Mutating a minibinder against a HIT domain-containing protein

The target is a HIT domain-containing protein from Gammaproteobacteria.

Target sequence: MFELHSQLQADCVVVGDFPLCRLLLLNDRQYPWFILVPRRDALREVFELSVEDRAQFHLESDVLAQVLNDAFAADKMNIAALGNMVPQLHVHHIVRYRQDPAWPAPVWGKLPAIPYAGDELADRLQRVRTALDGKAGFDEVLR

Starting minibinder: GFEDASPAAQELILRLKRMVEASGVKVDFEEVHETLDEIAENSEDHIEAGRAAAKWLKENYGIRVIIL

Co-folded model of the target and the binder:
């Protein structure tokens, strides 16, 4: 049975599901920071996915990256899978701006996270859900 | 002591101390440094140390560390 790692649950809000991946929003308002987690048991690395699932993962990741780039007017997308603290396979998709607080460095270790407040969380969720509507089988109702 | 923690846990804790110092959040730095050192000393590895340090910083100062 697929379960999100407890640290991902603690730090993120669920946006919805693609056919393969659960899409999360990380609770740091400083960056539009999304995470894909393939819904398969005991995965640590992308190469552990079957040939079919790996193809599906890359399709979902490419669509997400393009949608985020366009919807948030990115200066750059940063995409990374880092498993040294949380070994469950999760792949970051982070919208970067030349003016964001960590530019040009990766976001890790620069500043504490600042959680969404007030309507900010709901607004960002609605924005990304609207942008993903009709794309690559995404659905805000979890599978 | 801190010197007995694994090198990975030591490095992680040192990075967290620097981040807290640079954050602008008002803290008791002696308390933070001593507590983070104890966490490193008492943890089996850097994963446990990082998780415990992040939890303590959040609970005691509202400092949120992303360890994903």
């Amino acid at each position: 049975m697929f379960e999100l790692h407890s640290q991902l649950q603690a730090d993120c809000v669920v946006v919805g599901d693609f056919p393969l991946c659960r899409l999360l929003l990380l609770n740091d308002r400083q960056y539009p920071w999304f995470i894909l987690v393939p819904r398969r048991d005991a995965l640590r690395e992308v190469f552990e996915l079957s040939v079919e699932d790996r193809a599906q993962f890359h399709l979902e990741s490419d669509v997400l990256a393009q949608v985020l780039n366009d919807a948030f007017a990115a200066d750059k997308m940063n995409i990374a899978a880092l498993g040294n603290m949380v070994p469950q396979l999760h792949v970051h998709h982070i919208v970067r701006y030349r003016q964001d607080p960590a530019w040009p460095a990766p976001v890790w270790g620069k500043l504490p996270a600042i959680p969404y407040a007030g309507d900010e969380l709901a607004d960002r969720l609605q924005r990304v859900r609207t942008a993903l509507d009709g794309k690559a089988g995404f659905d805000e109702v979890l599978r | 002591g801190f010197e007995d923690a694994s090198p990975a846990a030591q490095e992680l804790i040192l990075r967290l101390k620097r981040m807290v110092e640079a954050s602008g959040v008002k803290v008791d730095f002696e308390e933070v440094h001593e507590t983070l050192d104890e966490i490193a000393e008492n943890s089996e590895d850097h994963i446990e140390a990082g998780r415990a340090a992040a939890k303590w910083l959040k609970e005691n100062y509202g400092i949120r560390v992303i360890i994903l």

Every structure and every effect on binding described here is a computer prediction, not a measurement.

The first variant changes methionine 19 to leucine and isoleucine 67 to arginine, and it underperforms in silico against the starting design, which remains the template. In the binder's first helix, Met19 lies against the target's Leu111 and Pro112, while Ile67, in the binder's tail, touches target Gln7 and Met85. The variant cannot be placed reliably, so its contacts are unknown. A branched side chain at 19 or a charge at 67 could be responsible.

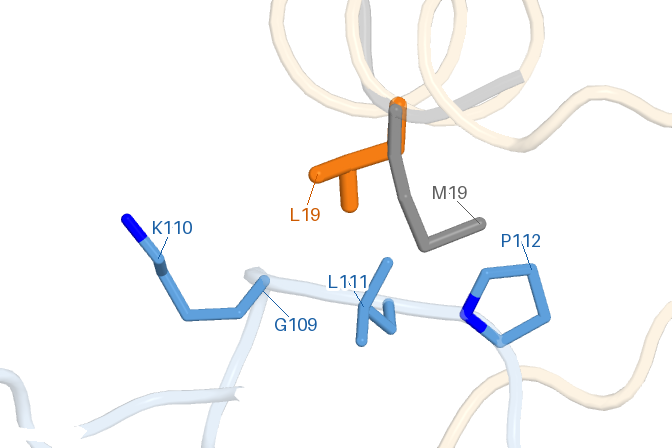
Methionine 19 to leucine, laid onto the template's pose near target Leu111 and Pro112, with the old side chain gray, the new one orange and target residues blue. Throughout, dashed lines are the polar contacts of just the one model drawn; the description keeps to bonds found in a majority of the models.

Isoleucine 47 to glutamate, paired with isoleucine 67 to arginine, also makes the binder less likely to bind, by the model. Ile47, in the binder's third helix, only grazes target Asn84 and Met85. No dependable complex emerges. Both mutations put charges near the target's Met85, and giving up water to sit beside a nonpolar side chain is plausibly costly.

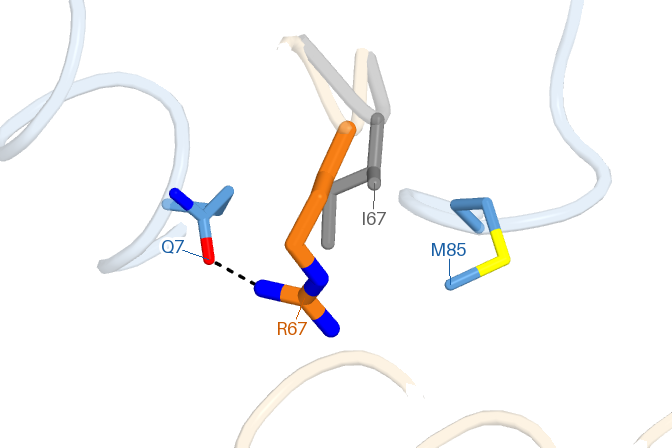
Isoleucine 67 to arginine, with target Gln7 and Met85.

Next come isoleucine 63 to threonine and isoleucine 67 to threonine. This variant underperforms in silico, and its placement is uncertain. The original isoleucines cover target Pro112 and Met85, respectively. Threonine keeps their branching next to the backbone but is smaller and carries a hydroxyl, which suggests that at least one site needs more nonpolar surface.

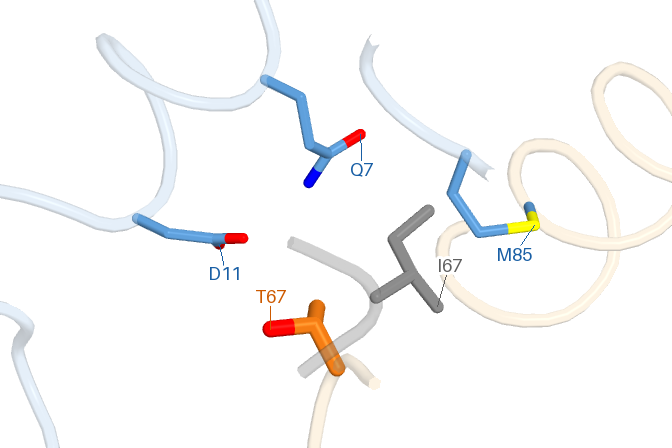
Isoleucine 67 to threonine, laid onto the template's pose near target Gln7, Asp11 and Met85.

With leucine 68 to lysine alone, the model finds binding less likely. Leu68, the binder's last residue, nestles among target Gln7, Leu8, Leu26 and Val86, and its backbone hydrogen-bonds to target His92 and Trp108. The lysine variant has no trustworthy pose. Here the loss belongs to one mutation, and the likely reason is that a largely hydrophobic pocket accommodates a charged amine poorly.

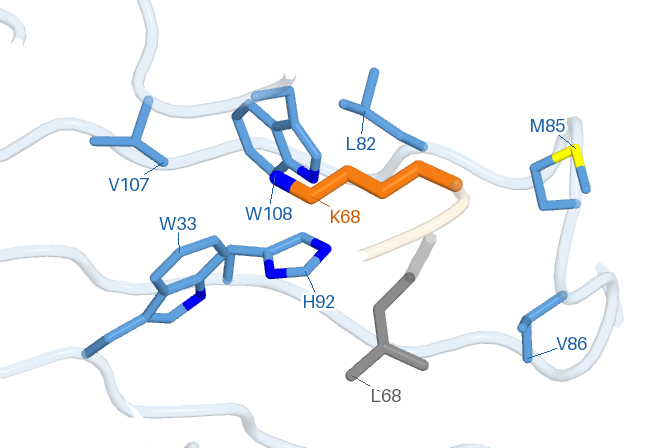
Leucine 68 to lysine, laid onto the template's pose near target Val86, His92 and Trp108.

A variant combining glycine 50 to asparagine with isoleucine 66 to tyrosine underperforms in silico. Gly50, in the binder's third helix, just brushes target Met85, and Ile66 in the tail rests on target Leu26, Trp33 and Ala113. Both replacements add bulk and a polar group, so either might crowd the interface, but the predicted complex is too uncertain to show this.

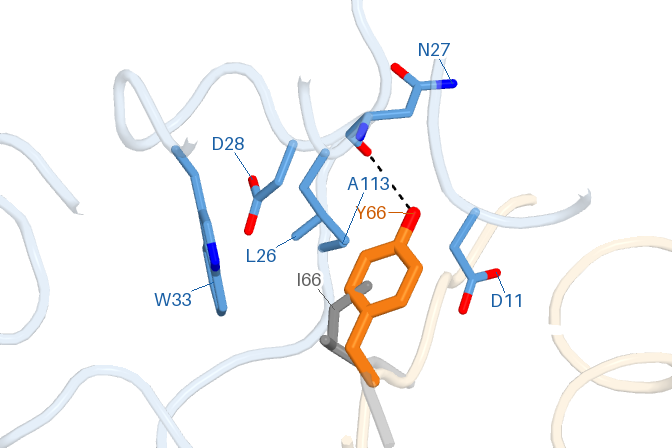
Isoleucine 66 to tyrosine, with target Leu26, Trp33 and Ala113.

Changing leucine 12 to methionine and isoleucine 66 to glycine leaves the binder less likely to bind, by the model, and without a clear position on the target. Leu12 reaches from the binder's first helix to target Met85, and methionine preserves its nonpolar character. Glycine is the more drastic change, removing the side chain that covers target Leu26 and Trp33 and loosening the tail. That makes it the stronger suspect, although it is not tested alone.

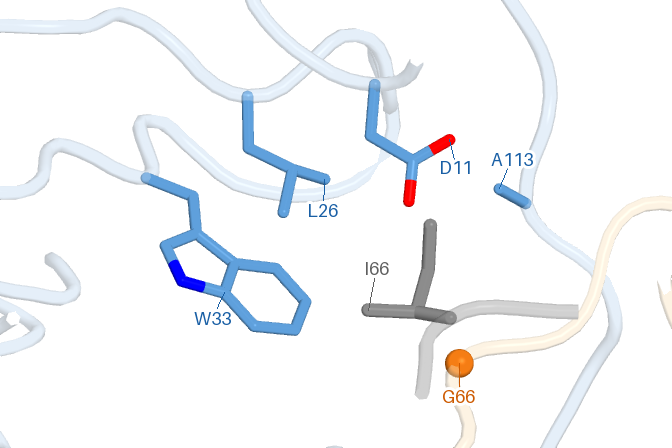
Isoleucine 66 to glycine, laid onto the template's pose near target Leu26, Trp33 and Ala113.

Methionine 19 to alanine, isoleucine 47 to leucine and leucine 68 to valine together underperform in silico. No convincing pose is found. All the new residues are nonpolar, but alanine has less reach toward target Leu111 and Pro112, and valine offers less to the pocket by target Leu8 and Leu26. Lost volume is a reasonable explanation, though the reshaped residue 47 may also contribute.

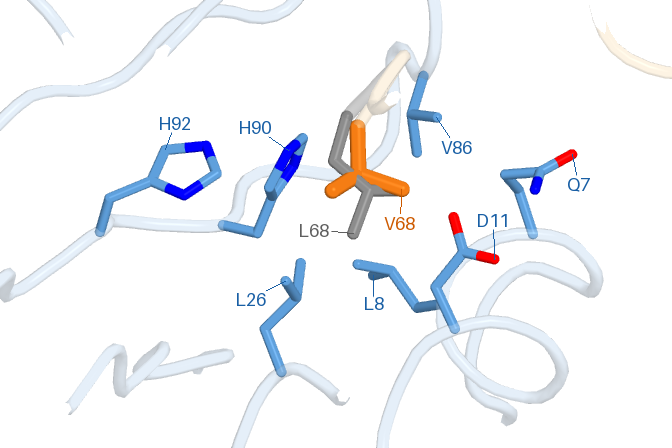
Leucine 68 to valine, with target Gln7, Leu8, Leu26 and Val86.

The model also rates binding less likely after arginine 64 to leucine and isoleucine 67 to methionine. The binder's Arg64 lies along target Ala113 and Pro115 and makes a backbone-to-backbone hydrogen bond with Ala113. Leucine could in principle keep that bond, and methionine keeps position 67 nonpolar beside target Met85. With no reliable structure for the variant, the contacts leave this result unexplained.

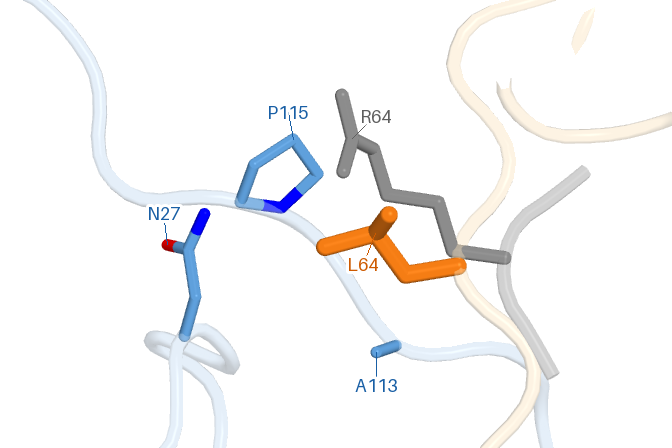
Arginine 64 to leucine, with target Asn27, Ala113 and Pro115.

Leucine 12 to methionine returns, now with leucine 68 to tyrosine, and the pair underperforms in silico. Again the binder is not confidently docked. A rigid ring tipped with a hydroxyl may be too large for the target pocket that holds Leu68. However, binder Met12, at the position facing target Met85, has now appeared in two weaker variants and cannot be ruled out.

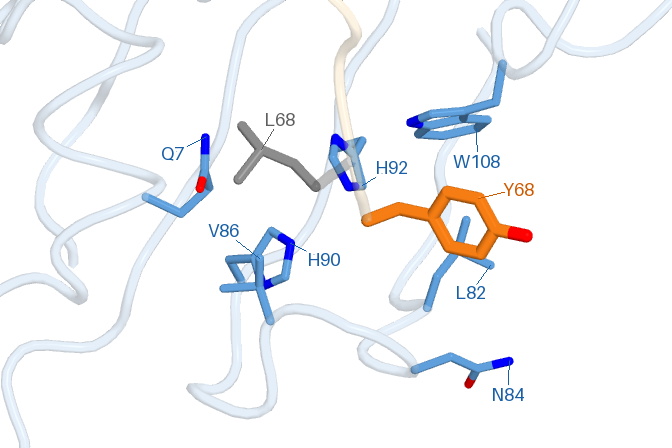
Leucine 68 to tyrosine, with target Val86, His90, His92 and Trp108.

Isoleucine 47 to methionine with isoleucine 67 to leucine outperforms the starting design in silico and becomes the template. Where Ile47 hardly reached the target, the longer, flexible Met47 settles against its Met85 and Pro87. Binder Leu67 keeps the contact with target Met85 and lets go of Gln7. The gain probably comes from better nonpolar coverage of the target's Met85 loop, though the credit cannot be divided between the mutations.

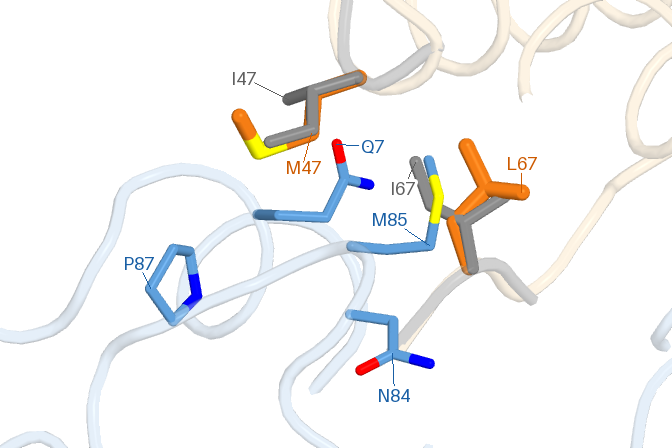
Isoleucine 67 to leucine and isoleucine 47 to methionine, with target Gln7, Met85 and Pro87.

With methionine 19 to valine and arginine 64 to tryptophan, the binder is about as likely to bind as the template, by the model, and neither mutation is kept. Val19 touches target Gly109, Leu111 and Pro112, just as Met19 does in this template. Trp64 retains arginine's contacts with target Ala113 and Pro115, including the backbone bond, and additionally meets target Asn27 and hydrogen-bonds to target Asp11. Extra contacts need not bring a gain: they may be worth little here, or valine may offset them.

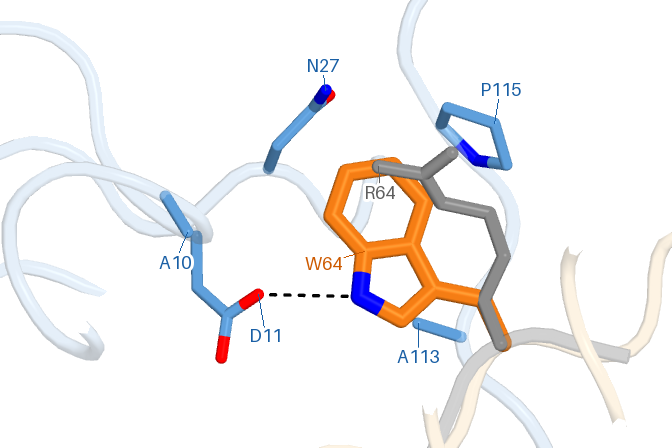
Arginine 64 to tryptophan, with target Asp11, Asn27, Ala113 and Pro115.

Arginine 51 to tryptophan, made on its own, is more likely to bind, by the model, and joins the template. From the binder's third helix, Arg51 only skims target Gln7. Trp51 spreads across target Gln7, Met85 and Val86 and hydrogen-bonds to the backbone of Met85. Meanwhile binder Leu68 trades its contact with target Val86 for one with Asp11. The broad indole ring appears to bury nonpolar surface that the flexible, charged arginine left unused.

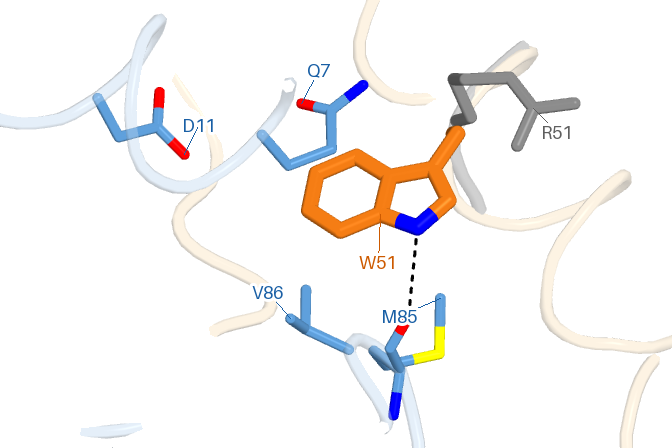
Arginine 51 to tryptophan, with target Gln7, Met85 and Val86.

The next variant carries leucine 14 to arginine, histidine 46 to tyrosine and leucine 68 to isoleucine. It outperforms the template in silico, and all three mutations are carried forward. Binder position 14 has no lasting contact with the target before or after. Tyr46, in the third helix, keeps histidine's hydrogen bond to the backbone of target Asn84 and also leans on Met85. Ile68 stays against target Gln7, Leu8 and Leu26, exchanges Asp11 for Val86, and hydrogen-bonds through its backbone to target His90 and His92.

Elsewhere, binder Met19 picks up target Gly109, while binder Trp51 loses its hydrogen bond, suggesting that the ring's packing matters more than that bond. Further coverage of target Met85 and a better seated chain end could each explain the improvement, but neither is isolated.

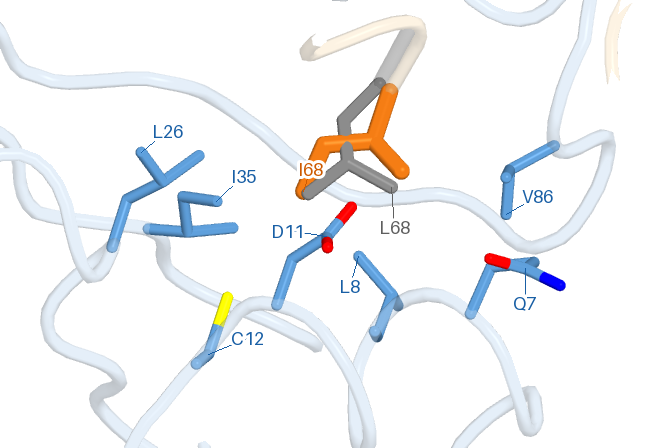
Leucine 68 to isoleucine, with target Gln7, Leu8, Leu26 and Val86.

Isoleucine 63 to leucine underperforms in silico, so the template is unchanged. Both side chains touch target Pro112, and the visible difference lies farther along the binder's tail. Ile68 leaves target Gln7, Leu8 and Leu26 for Leu82 and Trp108, and forms a backbone hydrogen bond with target Met85. Moving a branch by one carbon may be enough to shift the tail into a less favorable seat.

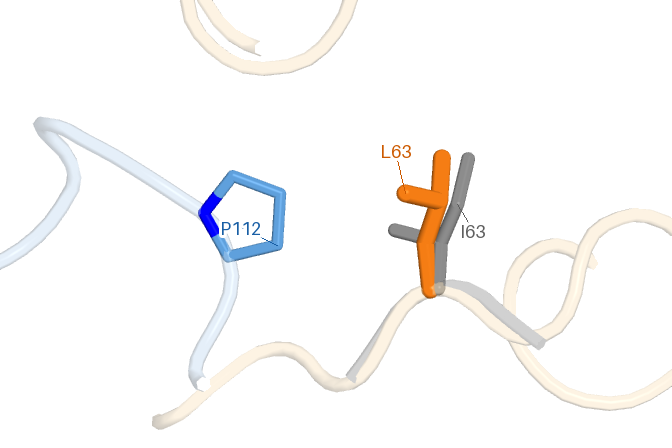
Isoleucine 63 to leucine, with target Pro112.

When leucine 12 to tryptophan and serine 23 to arginine accompany isoleucine 63 to leucine, the binder is far less likely to bind, by the model, and no credible pose remains. In the template's first helix, Leu12 meets target Met85 and the small Ser23 sits against target Pro112. Since Leu63 alone costs less and still docks, the added bulk at 12 or 23 probably deepens the loss.

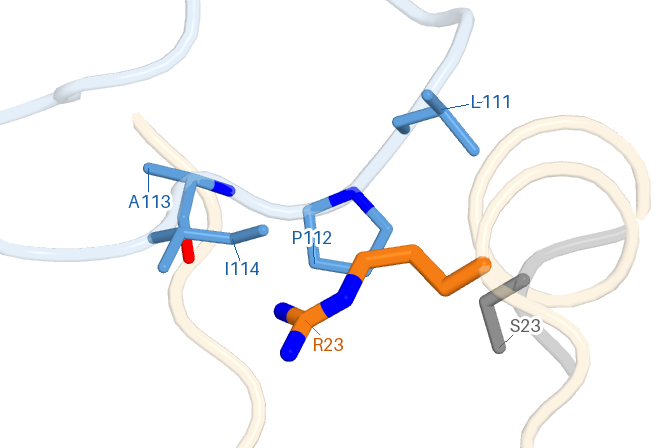
Serine 23 to arginine, laid onto the template's pose near target Leu111, Pro112 and Ala113.

Methionine 19 to leucine, this time alone, underperforms the template in silico. Leu19 keeps methionine's contacts with target Gly109, Leu111 and Pro112, yet the binder's tail rearranges. Ile66 gains target Asp11, and Ile68 again leaves target Gln7, Leu8 and Leu26 for Leu82 and a backbone bond with Met85. The resemblance to the Leu63 variant hints that packing near target Pro112 influences where the chain end sits. Branching alone is a doubtful explanation, since valine at 19 was tolerated alongside Trp64.

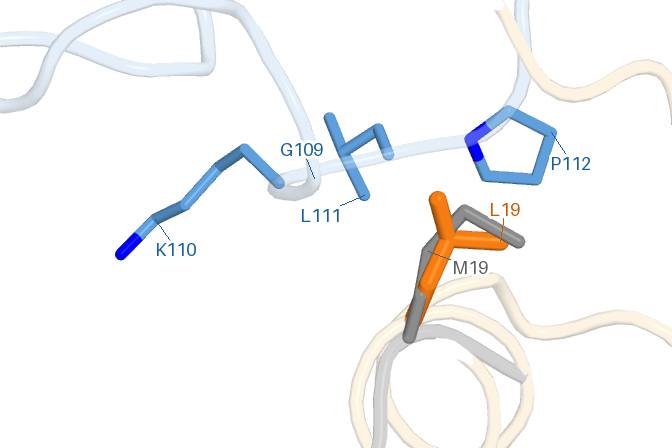
Methionine 19 to leucine, with target Gly109, Leu111 and Pro112.

Tryptophan 51 to asparagine with leucine 67 to valine underperforms in silico by a wide margin, and the model cannot settle on a complex. Small, polar asparagine cannot replace the ring lying across target Gln7, Met85 and Val86, and valine shortens another side chain that touches Met85. Weakening both at once probably uncovers much of that patch.

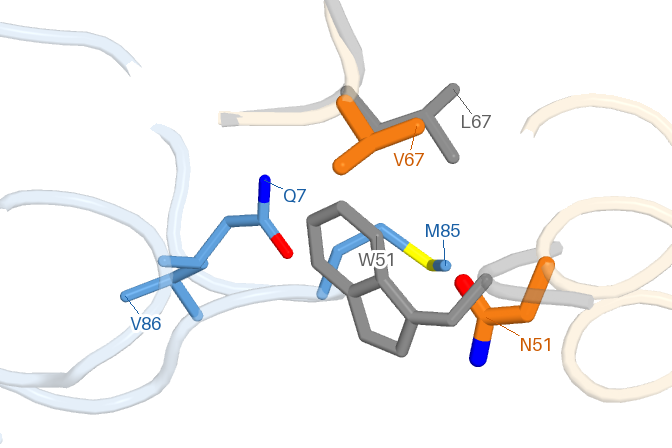
Tryptophan 51 to asparagine and leucine 67 to valine, with target Gln7, Met85 and Val86.

The best design is therefore the template carrying Arg14, Tyr46, Met47, Trp51, Leu67 and Ile68. It far outperforms the starting design in silico, and its interface is predicted with confidence.

Final minibinder: GFEDASPAAQELIRRLKRMVEASGVKVDFEEVHETLDEIAENSEDYMEAGWAAAKWLKENYGIRVILI

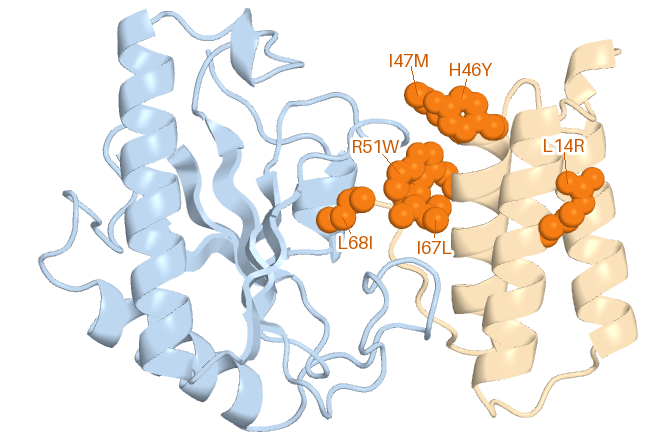
The final complex, with the target pale blue, the binder pale orange and side chains that differ from the start as orange spheres.

The predictions favor a binder that surrounds the target's Met85 with nonpolar and aromatic side chains: leucine at 12 and 67, methionine at 47, tryptophan at 51, and a tyrosine at 46 that also hydrogen-bonds to the backbone of target Asn84. Trp51 is the one gain shown in isolation. The tail does best with isoleucine at 66 against target Leu26 and Trp33, and a medium-sized aliphatic residue at 68 seated by target Gln7, Leu8, Leu26 and Val86, its backbone bonded to target His90 and His92.

Around target Pro112, the model prefers to keep binder Met19, Ser23 and Ile63, while position 64 can hold its backbone bond to target Ala113 with either arginine or tryptophan. It disfavors lysine at 68 and leucine at 19 or 63. On the weaker evidence of combined mutations, it also disfavors charges at 47 or 67, smaller residues at 51 or 66 through 68, tyrosine at 66 or 68, and added bulk at 12 or 23.